The target was a nucleoside 2-deoxyribosyltransferase-like protein from Flavobacteriaceae.

Target sequence: MIYTSTNKLPKKEKGKEYFFLAGSIDYHLQSNWRQEIINKTGSSVHFFDPTRIDHNELSNFKMKEHIKWELDALHISDKIILNFLPNAKSPISLVELGMYVSTSKLIVICPNEFYQSRYIKVLCNKHKTSIFNTINQAVQYLSENYETYN

Starting binder sequence: QEEEEEEEIVYEFFLFAREMERKFDKILNELYKAGLLNEEEVKKYEEEFNDYMQKLGFSFFMAVASGNKSFSDFDFSFFDLFDEFLDFLRNRR

Computed backbone of the complex, before any changes:
């Protein structure tokens, strides 16, 4: 199941994991990296997708609801997949890194081309947070750590 | 209690960041359409804004990671200067 901010947050199903798909959007040439992760991850996982097509058109009230949904979804998620795009600047993604870098639930994807990649890699290594250069590496790690129990 | 304080501070930063992006885009487009900025100036201000926002995000990330969760410790001076500059241009019409 894929949950967006237009859905109420679920009561989590027993035996299912919930992955939050954090990261930047390249509005000019979107690779749809969230769909790539969803397609490559097994059907036993639910997703939180914080993206909205209409985000520039939200009323102030709707924007506040959207941000509260994001923070609540981050909190209840079992894993947070944080993807840094090489051509996007992401102040919100950096704050998400800071909130969760010392936790066991953060998984970082940071390519060498991202301008702060060296700092992020040192930080993740210090906190023993999983960090990968590519989506395929992160997905392989995830499938080895959660699908083997079926 | 500590989780509620962290959530409130992060909520305020996310709201601030999205509202600044919307305000900046609207104002920059209005000035360009009015002929007060050319394409080169638009790209320059877009780059300056993105650099400021990224530095602000990094400073806030460092504060959250270290447990310091007060907005009073952050430098918002770019936003104040940008508002003053916009007022200056509007008053020249």
């Amino acid at each position: 199941m894929i949950y967006t901010s237009t859905n109420k947050l679920p009561k989590k199903e027993k035996g299912k994991e919930y992955f939050f798909l954090a990261g930047s959007i390249d509005y000019h040439l979107q690779s749809n990296w969230r769909q790539e992760i969803i397609n490559k991850t097994g059907s036993s996982v639910h997703f939180f997708d914080p993206t909205r097509i209409d985000h520039n058109e939200l009323s102030n009230f709707k924007m506040k609801e959207h941000i509260k949904w994001e923070l609540d979804a981050l909190h209840i998620s079992d894993k947070i997949i944080l993807n840094f795009l090489p051509n996007a600047k992401s102040p919100i993604s950096l704050v998400e890194l800071g909130m969760y870098v010392s936790t066991s639930k953060l998984i970082v994807i940071c390519p060498n081309e991202f301008y702060q990649s060296r700092y992020i890699k040192v930080l993740c290594n210090k906190h023993k947070t999983s960090i990968f250069n590519t989506i395929n590496q992160a997905v392989q790690y995830l499938s080895e750590n959660y699908e083997t129990y079926n | 209690q500590e989780e509620e304080e962290e959530e409130e501070i992060v909520y305020e930063f996310f709201l601030f960041a999205r509202e600044m992006e919307r305000k900046f885009d609207k104002i920059l487009n209005e000035l360009y359409k009015a002929g007060l900025l050319n394409e080169e100036e638009v790209k320059k201000y877009e780059e300056e804004f993105n650099d400021y926002m990224q530095k602000l995000g990094f400073s806030f990330f460092m504060a959250v990671a270290s447990g310091n969760k007060s907005f009073s410790d952050f430098d918002f001076s770019f936003f104040d200067l940008f508002d003053e500059f916009l007022d200056f241009l509007r008053n020249r019409r």

Every structure and outcome described here was computed, and none was measured in a laboratory.

The first candidate combined the binder edits E3P, L15Y, R18E and Q54D. In silico, these should leave affinity about unchanged, so the starting design remained the running best. R18 had formed a salt bridge with target E70, which glutamate would be expected to repel, and Q54 had hydrogen-bonded to target Y115 and the S90 backbone. The candidate could not be placed reliably on the target, and the old contacts did not explain the neutral result.

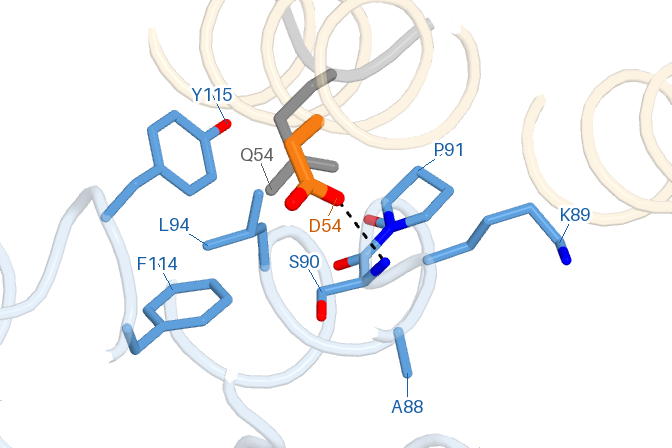
Q54D is shown near target K89, S90 and Y115, with the old side chain gray, the new one orange and target residues blue. Dashes in these pictures mark polar contacts in a single prediction; some don't hold up in repeat predictions, and the text doesn't count them.

The next candidate carried F14R. From what the model said, this likely diminished binding, and it was dropped. In the binder's first helix, F14 had nestled among target I67, L71, I92, V95 and E96. The new arrangement was uncertain, but a charged side chain probably suited this mostly hydrophobic patch poorly, despite the nearby glutamate.

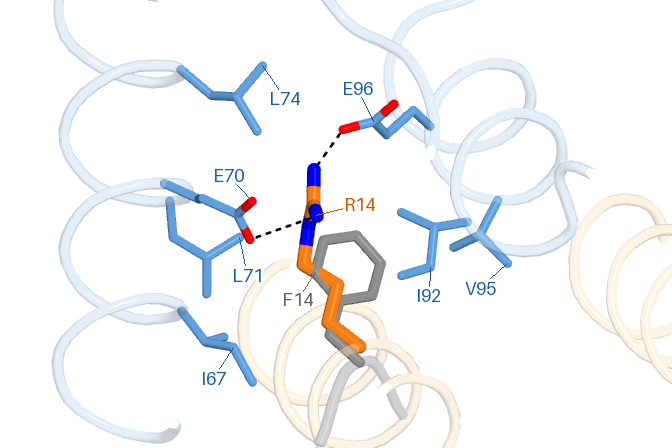
F14R is shown with target I67, L71, I92, V95 and E96.

The binder was then altered by F14W. Its predicted grip on the target loosened, and the edit was discarded. Tryptophan kept an aromatic ring but added bulk and a polar NH group. With no dependable structure to inspect, a poor fit in the space phenylalanine had filled could only be inferred.

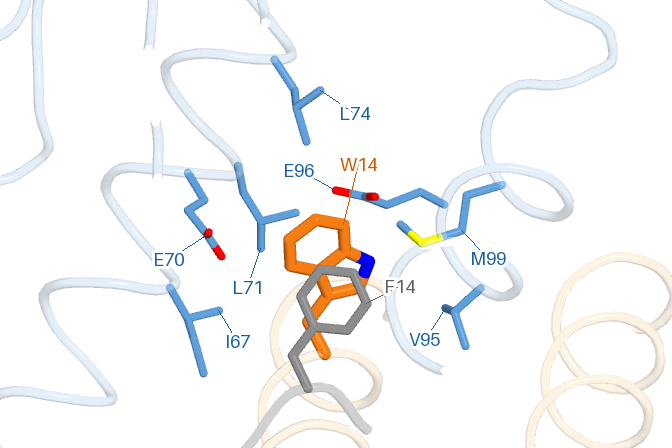
F14W is shown with target I67, L71, V95 and M99.

Another candidate joined V10R, Y11W, E21Y and F60T. In silico, the set should lower affinity, and it was not kept. Binder V10 and F60 had both touched target V95, while Y11 had lain along target K64, I67, K68 and L71. Putting charged or polar groups beside V95 may have been costly, but the binding geometry was unresolved and no edit could be singled out.

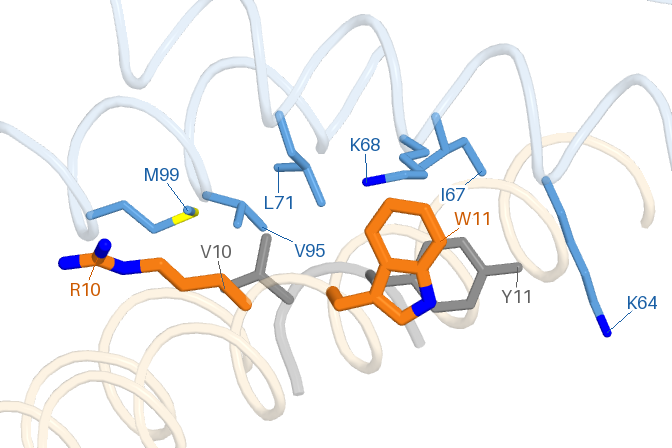
Y11W and V10R are shown with target K64, I67, L71, V95 and M99.

F14L came next. By the model's account it likely weakened binding, so phenylalanine stayed. Leucine was hydrophobic but smaller, and the model found no convincing placement for the candidate. Together with the arginine and tryptophan results, this suggested that the site required phenylalanine's particular size and flat shape.

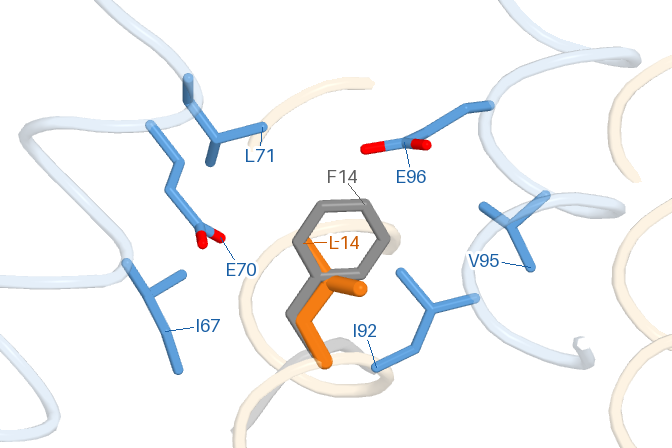
F14L is shown with target I67, L71, I92 and V95.

The binder was next altered by A17P. Its modelled grip tightened, making this the running best. Alanine had touched target I92, and proline reached P91 as well. Binder F14 gained target L74 and M99, and binder V64 met target G98, although binder V10, F13 and L15 lost some contact. Proline usually disturbs a helix, and here it may have reseated the helix favorably.

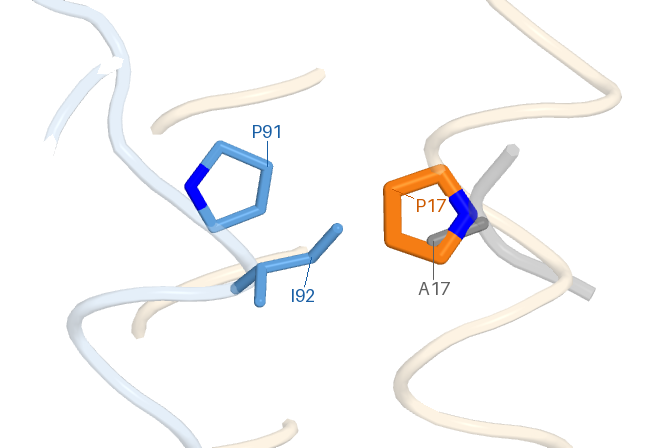
A17P is shown with target P91 and I92.

M53L and Q54G were tried together in the second helix. In silico, the pair should raise affinity, and both were carried forward. Methionine had rested against target K89, whereas leucine only grazed K89 and P91. Glycine gave up glutamine's hydrogen bond to the target's A88 backbone but kept a backbone hydrogen bond to target Y115. These sparser contacts did not explain the gain, and neither edit could claim it alone.

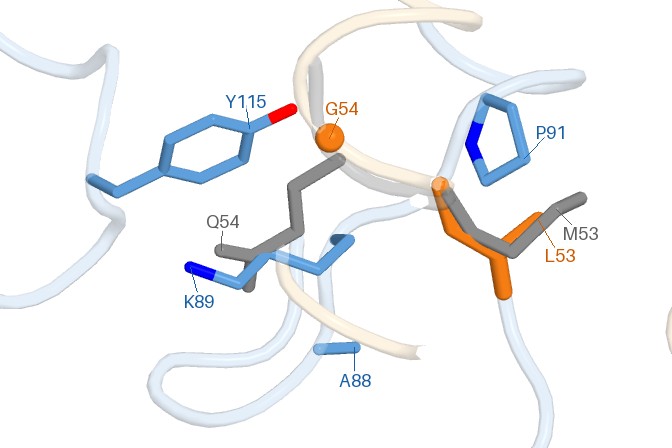
Q54G and M53L are shown with target A88, K89, P91 and Y115.

The following candidate carried A65L. According to the model it likely enhanced binding, and it became the running best. Alanine had made no consistent contact, but leucine reached target G98 and L123, while binder L53 settled against target P91. The longer side chain probably covered exposed hydrophobic surface, helped by the room a glycine leaves on the target helix.

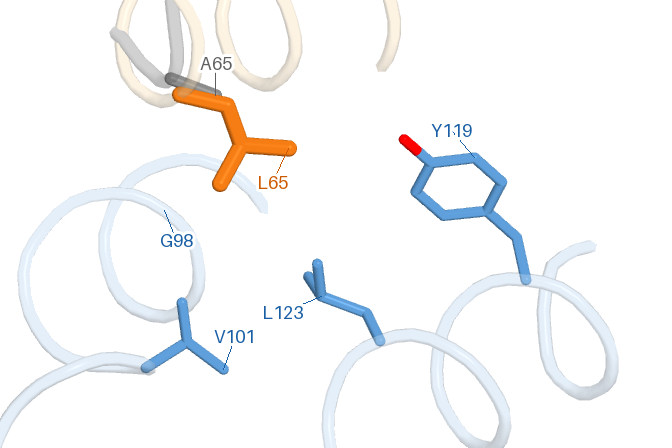
A65L is shown with target G98, V101, Y119 and L123.

The binder then received Y11F, R18N, E21D and R22N. Its predicted grip loosened greatly, and the set was rejected. Binder R18 had touched target M63 and I92 and paired with E70, while binder R22 had hydrogen-bonded to the target's L58 backbone. Short, neutral asparagine could not form the salt bridge. That loss was a plausible cause, though the edits came together and the complex was poorly defined.

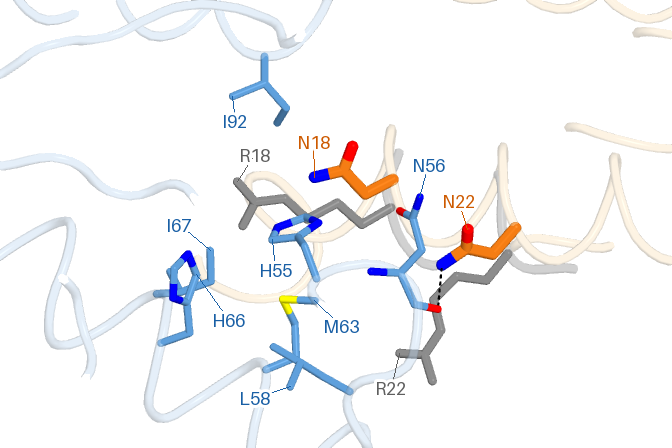
R18N and R22N are shown with target L58, M63, I67 and I92.

G57L was tried alone. In silico, it should lower affinity sharply, so the running best stood. Glycine in the second helix had just brushed target P91 and L94. No trustworthy arrangement emerged with leucine, which probably lacked room where the two proteins approached so closely.

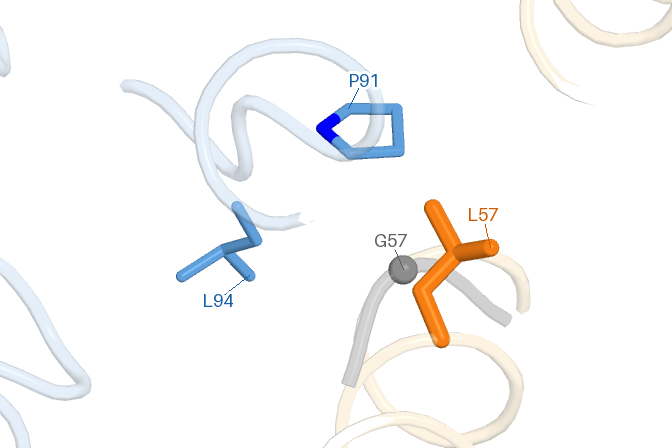
G57L, laid onto the earlier design's pose, is shown with target P91 and L94.

A further candidate combined Y11F, G54D, F60Y and L65M. From what the model said, these likely diminished binding severely, and they were set aside. Binder F60 had contacted target V95, and binder L65 had covered target G98 and L123. A new hydroxyl, a more flexible side chain or a charge near target Y115 might each have interfered, but without a reliable structure the cause remained open.

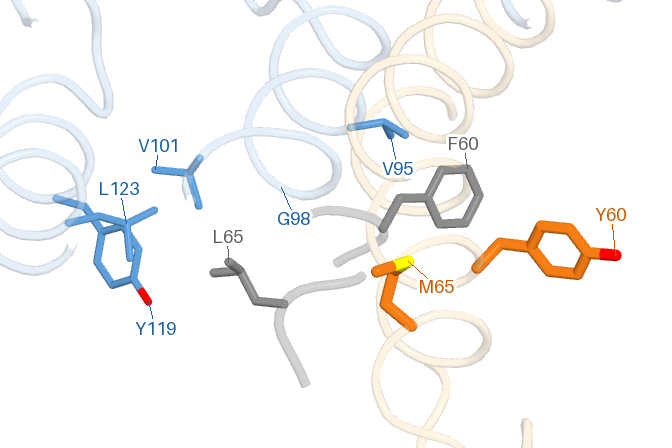
L65M and F60Y, laid onto the earlier design's pose, are shown with target V95, G98 and L123.

The binder was altered by F74L. Its computed grip stayed about as it was, and the edit was not adopted. Neither side chain at this loop position made lasting contact with the target, which probably explained the indifference.

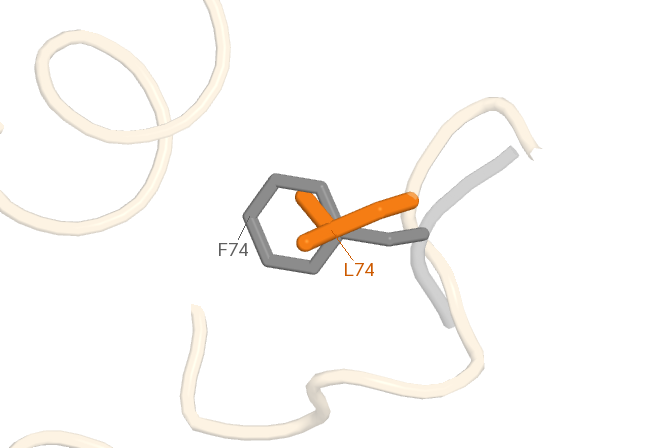
F74L is shown, with no target residue close enough to be drawn.

G54R followed. In silico, it should scarcely alter affinity, so glycine was retained. Arginine kept the backbone hydrogen bond to target Y115 and lay against Y115 and K89. Binder E21 and N50 gained polar contacts with target K89, while binder L53 lost target P91. The position evidently had room for a long side chain, but added contacts brought no predicted benefit.

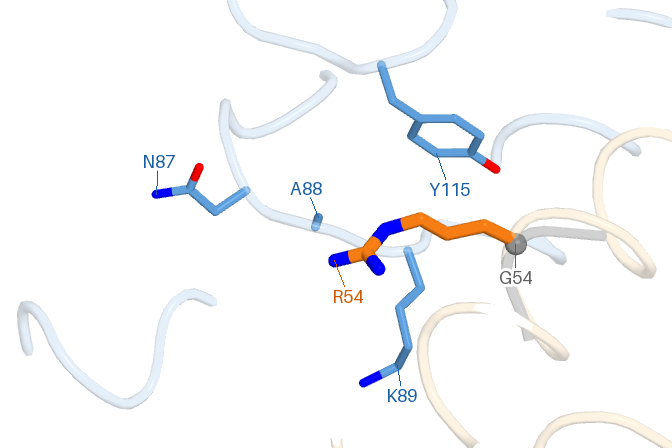
G54R is shown with target N87, A88, K89 and Y115.

The next candidate brought together V10F, F14A, R22Q and F61Y. By the model's account these likely weakened binding drastically, and none was kept. Alanine removed the F14 ring from the target's hydrophobic patch, and tyrosine added a hydroxyl where binder F61 had met target L94, L97, G98, Y119 and L123. Earlier results made F14A the leading suspect, though it was not isolated and the candidate's placement was uncertain.

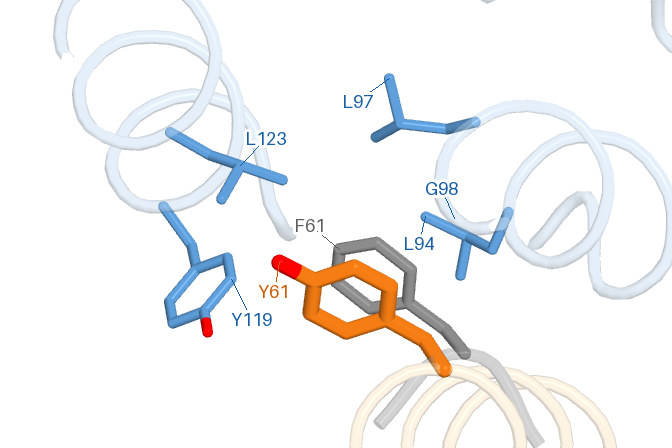
F61Y, laid onto the earlier design's pose, is shown with target L94, L97, Y119 and L123.

The binder was then given R22N alone. Its predicted grip was essentially unchanged, and the running best stood. Arginine's hydrogen bond to the target's L58 backbone gave way to a contact between asparagine and target N56. That bond therefore seemed dispensable, and R22N alone was unlikely to explain the earlier loss in combination.

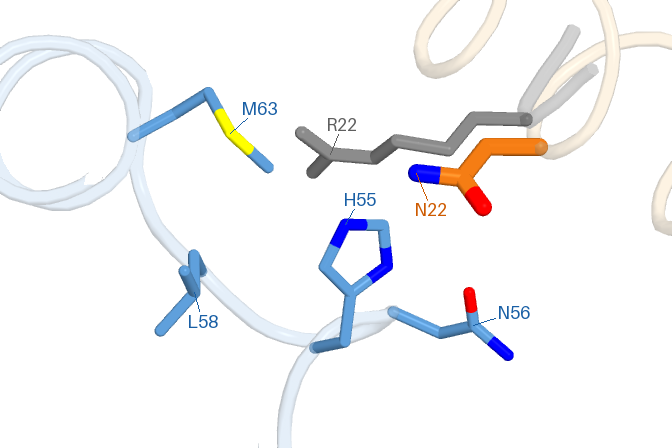
R22N is shown with target H55, N56, L58 and M63.

Y11F, L15F, E19M and F61M formed another candidate. In silico, they should raise affinity, and this became the running best. Binder F11 added target L71 to its contacts with K64 and I67, and binder F15 extended from target I67 to M63 and K64. Binder M61 kept target L94, L97 and Y119 but lost G98 and L123, while M19 had no stable partner. Binder D51 also gained a salt bridge with target K89. Broader aromatic coverage may have outweighed lost contacts, including those with target P91, but no edit was isolated.

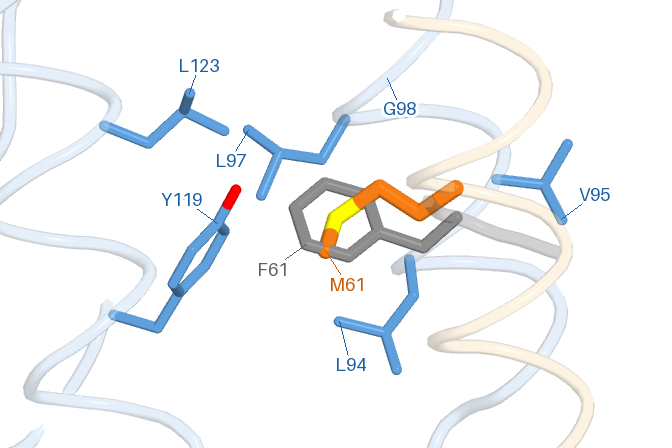
F61M is shown with target L94, L97, G98, Y119 and L123.

V10I was also tried. From what the model said, it likely had little effect on binding, so valine stayed. Both side chains touched target M99, and the extra carbon found no new partner.

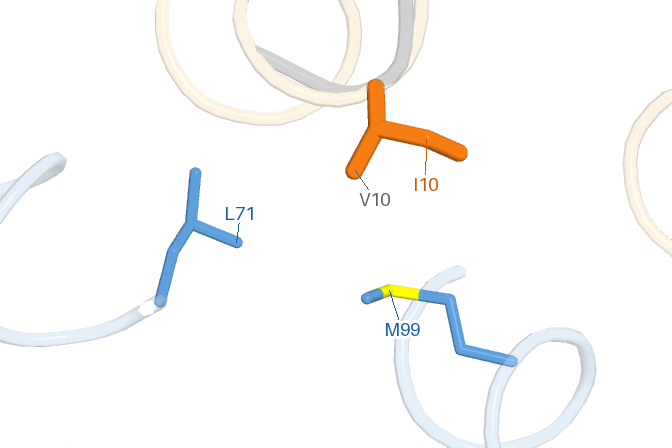
V10I is shown with target L71 and M99.

The overall best design carried Y11F, L15F, A17P, E19M, M53L, Q54G, F61M and A65L. It was predicted to bind far better than the start, with a confidently modelled interface.

Final binder sequence: QEEEEEEEIVFEFFFFPRMMERKFDKILNELYKAGLLNEEEVKKYEEEFNDYLGKLGFSFMMAVLSGNKSFSDFDFSFFDLFDEFLDFLRNRR

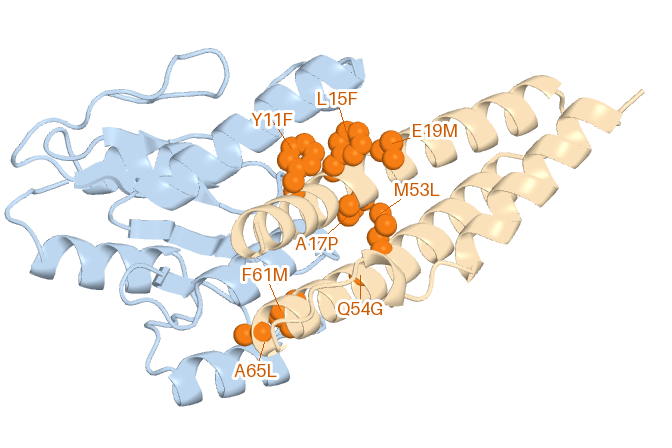
The final complex is shown with the target pale blue, the binder pale orange and side chains differing from the start as orange spheres.

Overall, the predictions favored a broad hydrophobic face built from two binder helices. On the first, phenylalanine at 14 filled the patch around target I67, L71, I92 and V95, and smaller, larger and charged replacements all fared worse. Proline was preferred to alanine at 17, and phenylalanines at 11 and 15 belonged to a favorable combination. On the second helix, leucine at 65 covered target G98 and L123, alongside hydrophobic residues at 58, 60, 61, 62 and 64.

The best model also held salt bridges from binder R18 to target E70 and from binder D51 to target K89, though neither was tested alone. Binder positions 10, 22, 54 and 74 each tolerated a substitution without gain. The predictions argued most clearly against replacing binder F14 or adding bulk at binder G57, and more tentatively against introducing polar groups into the hydrophobic face.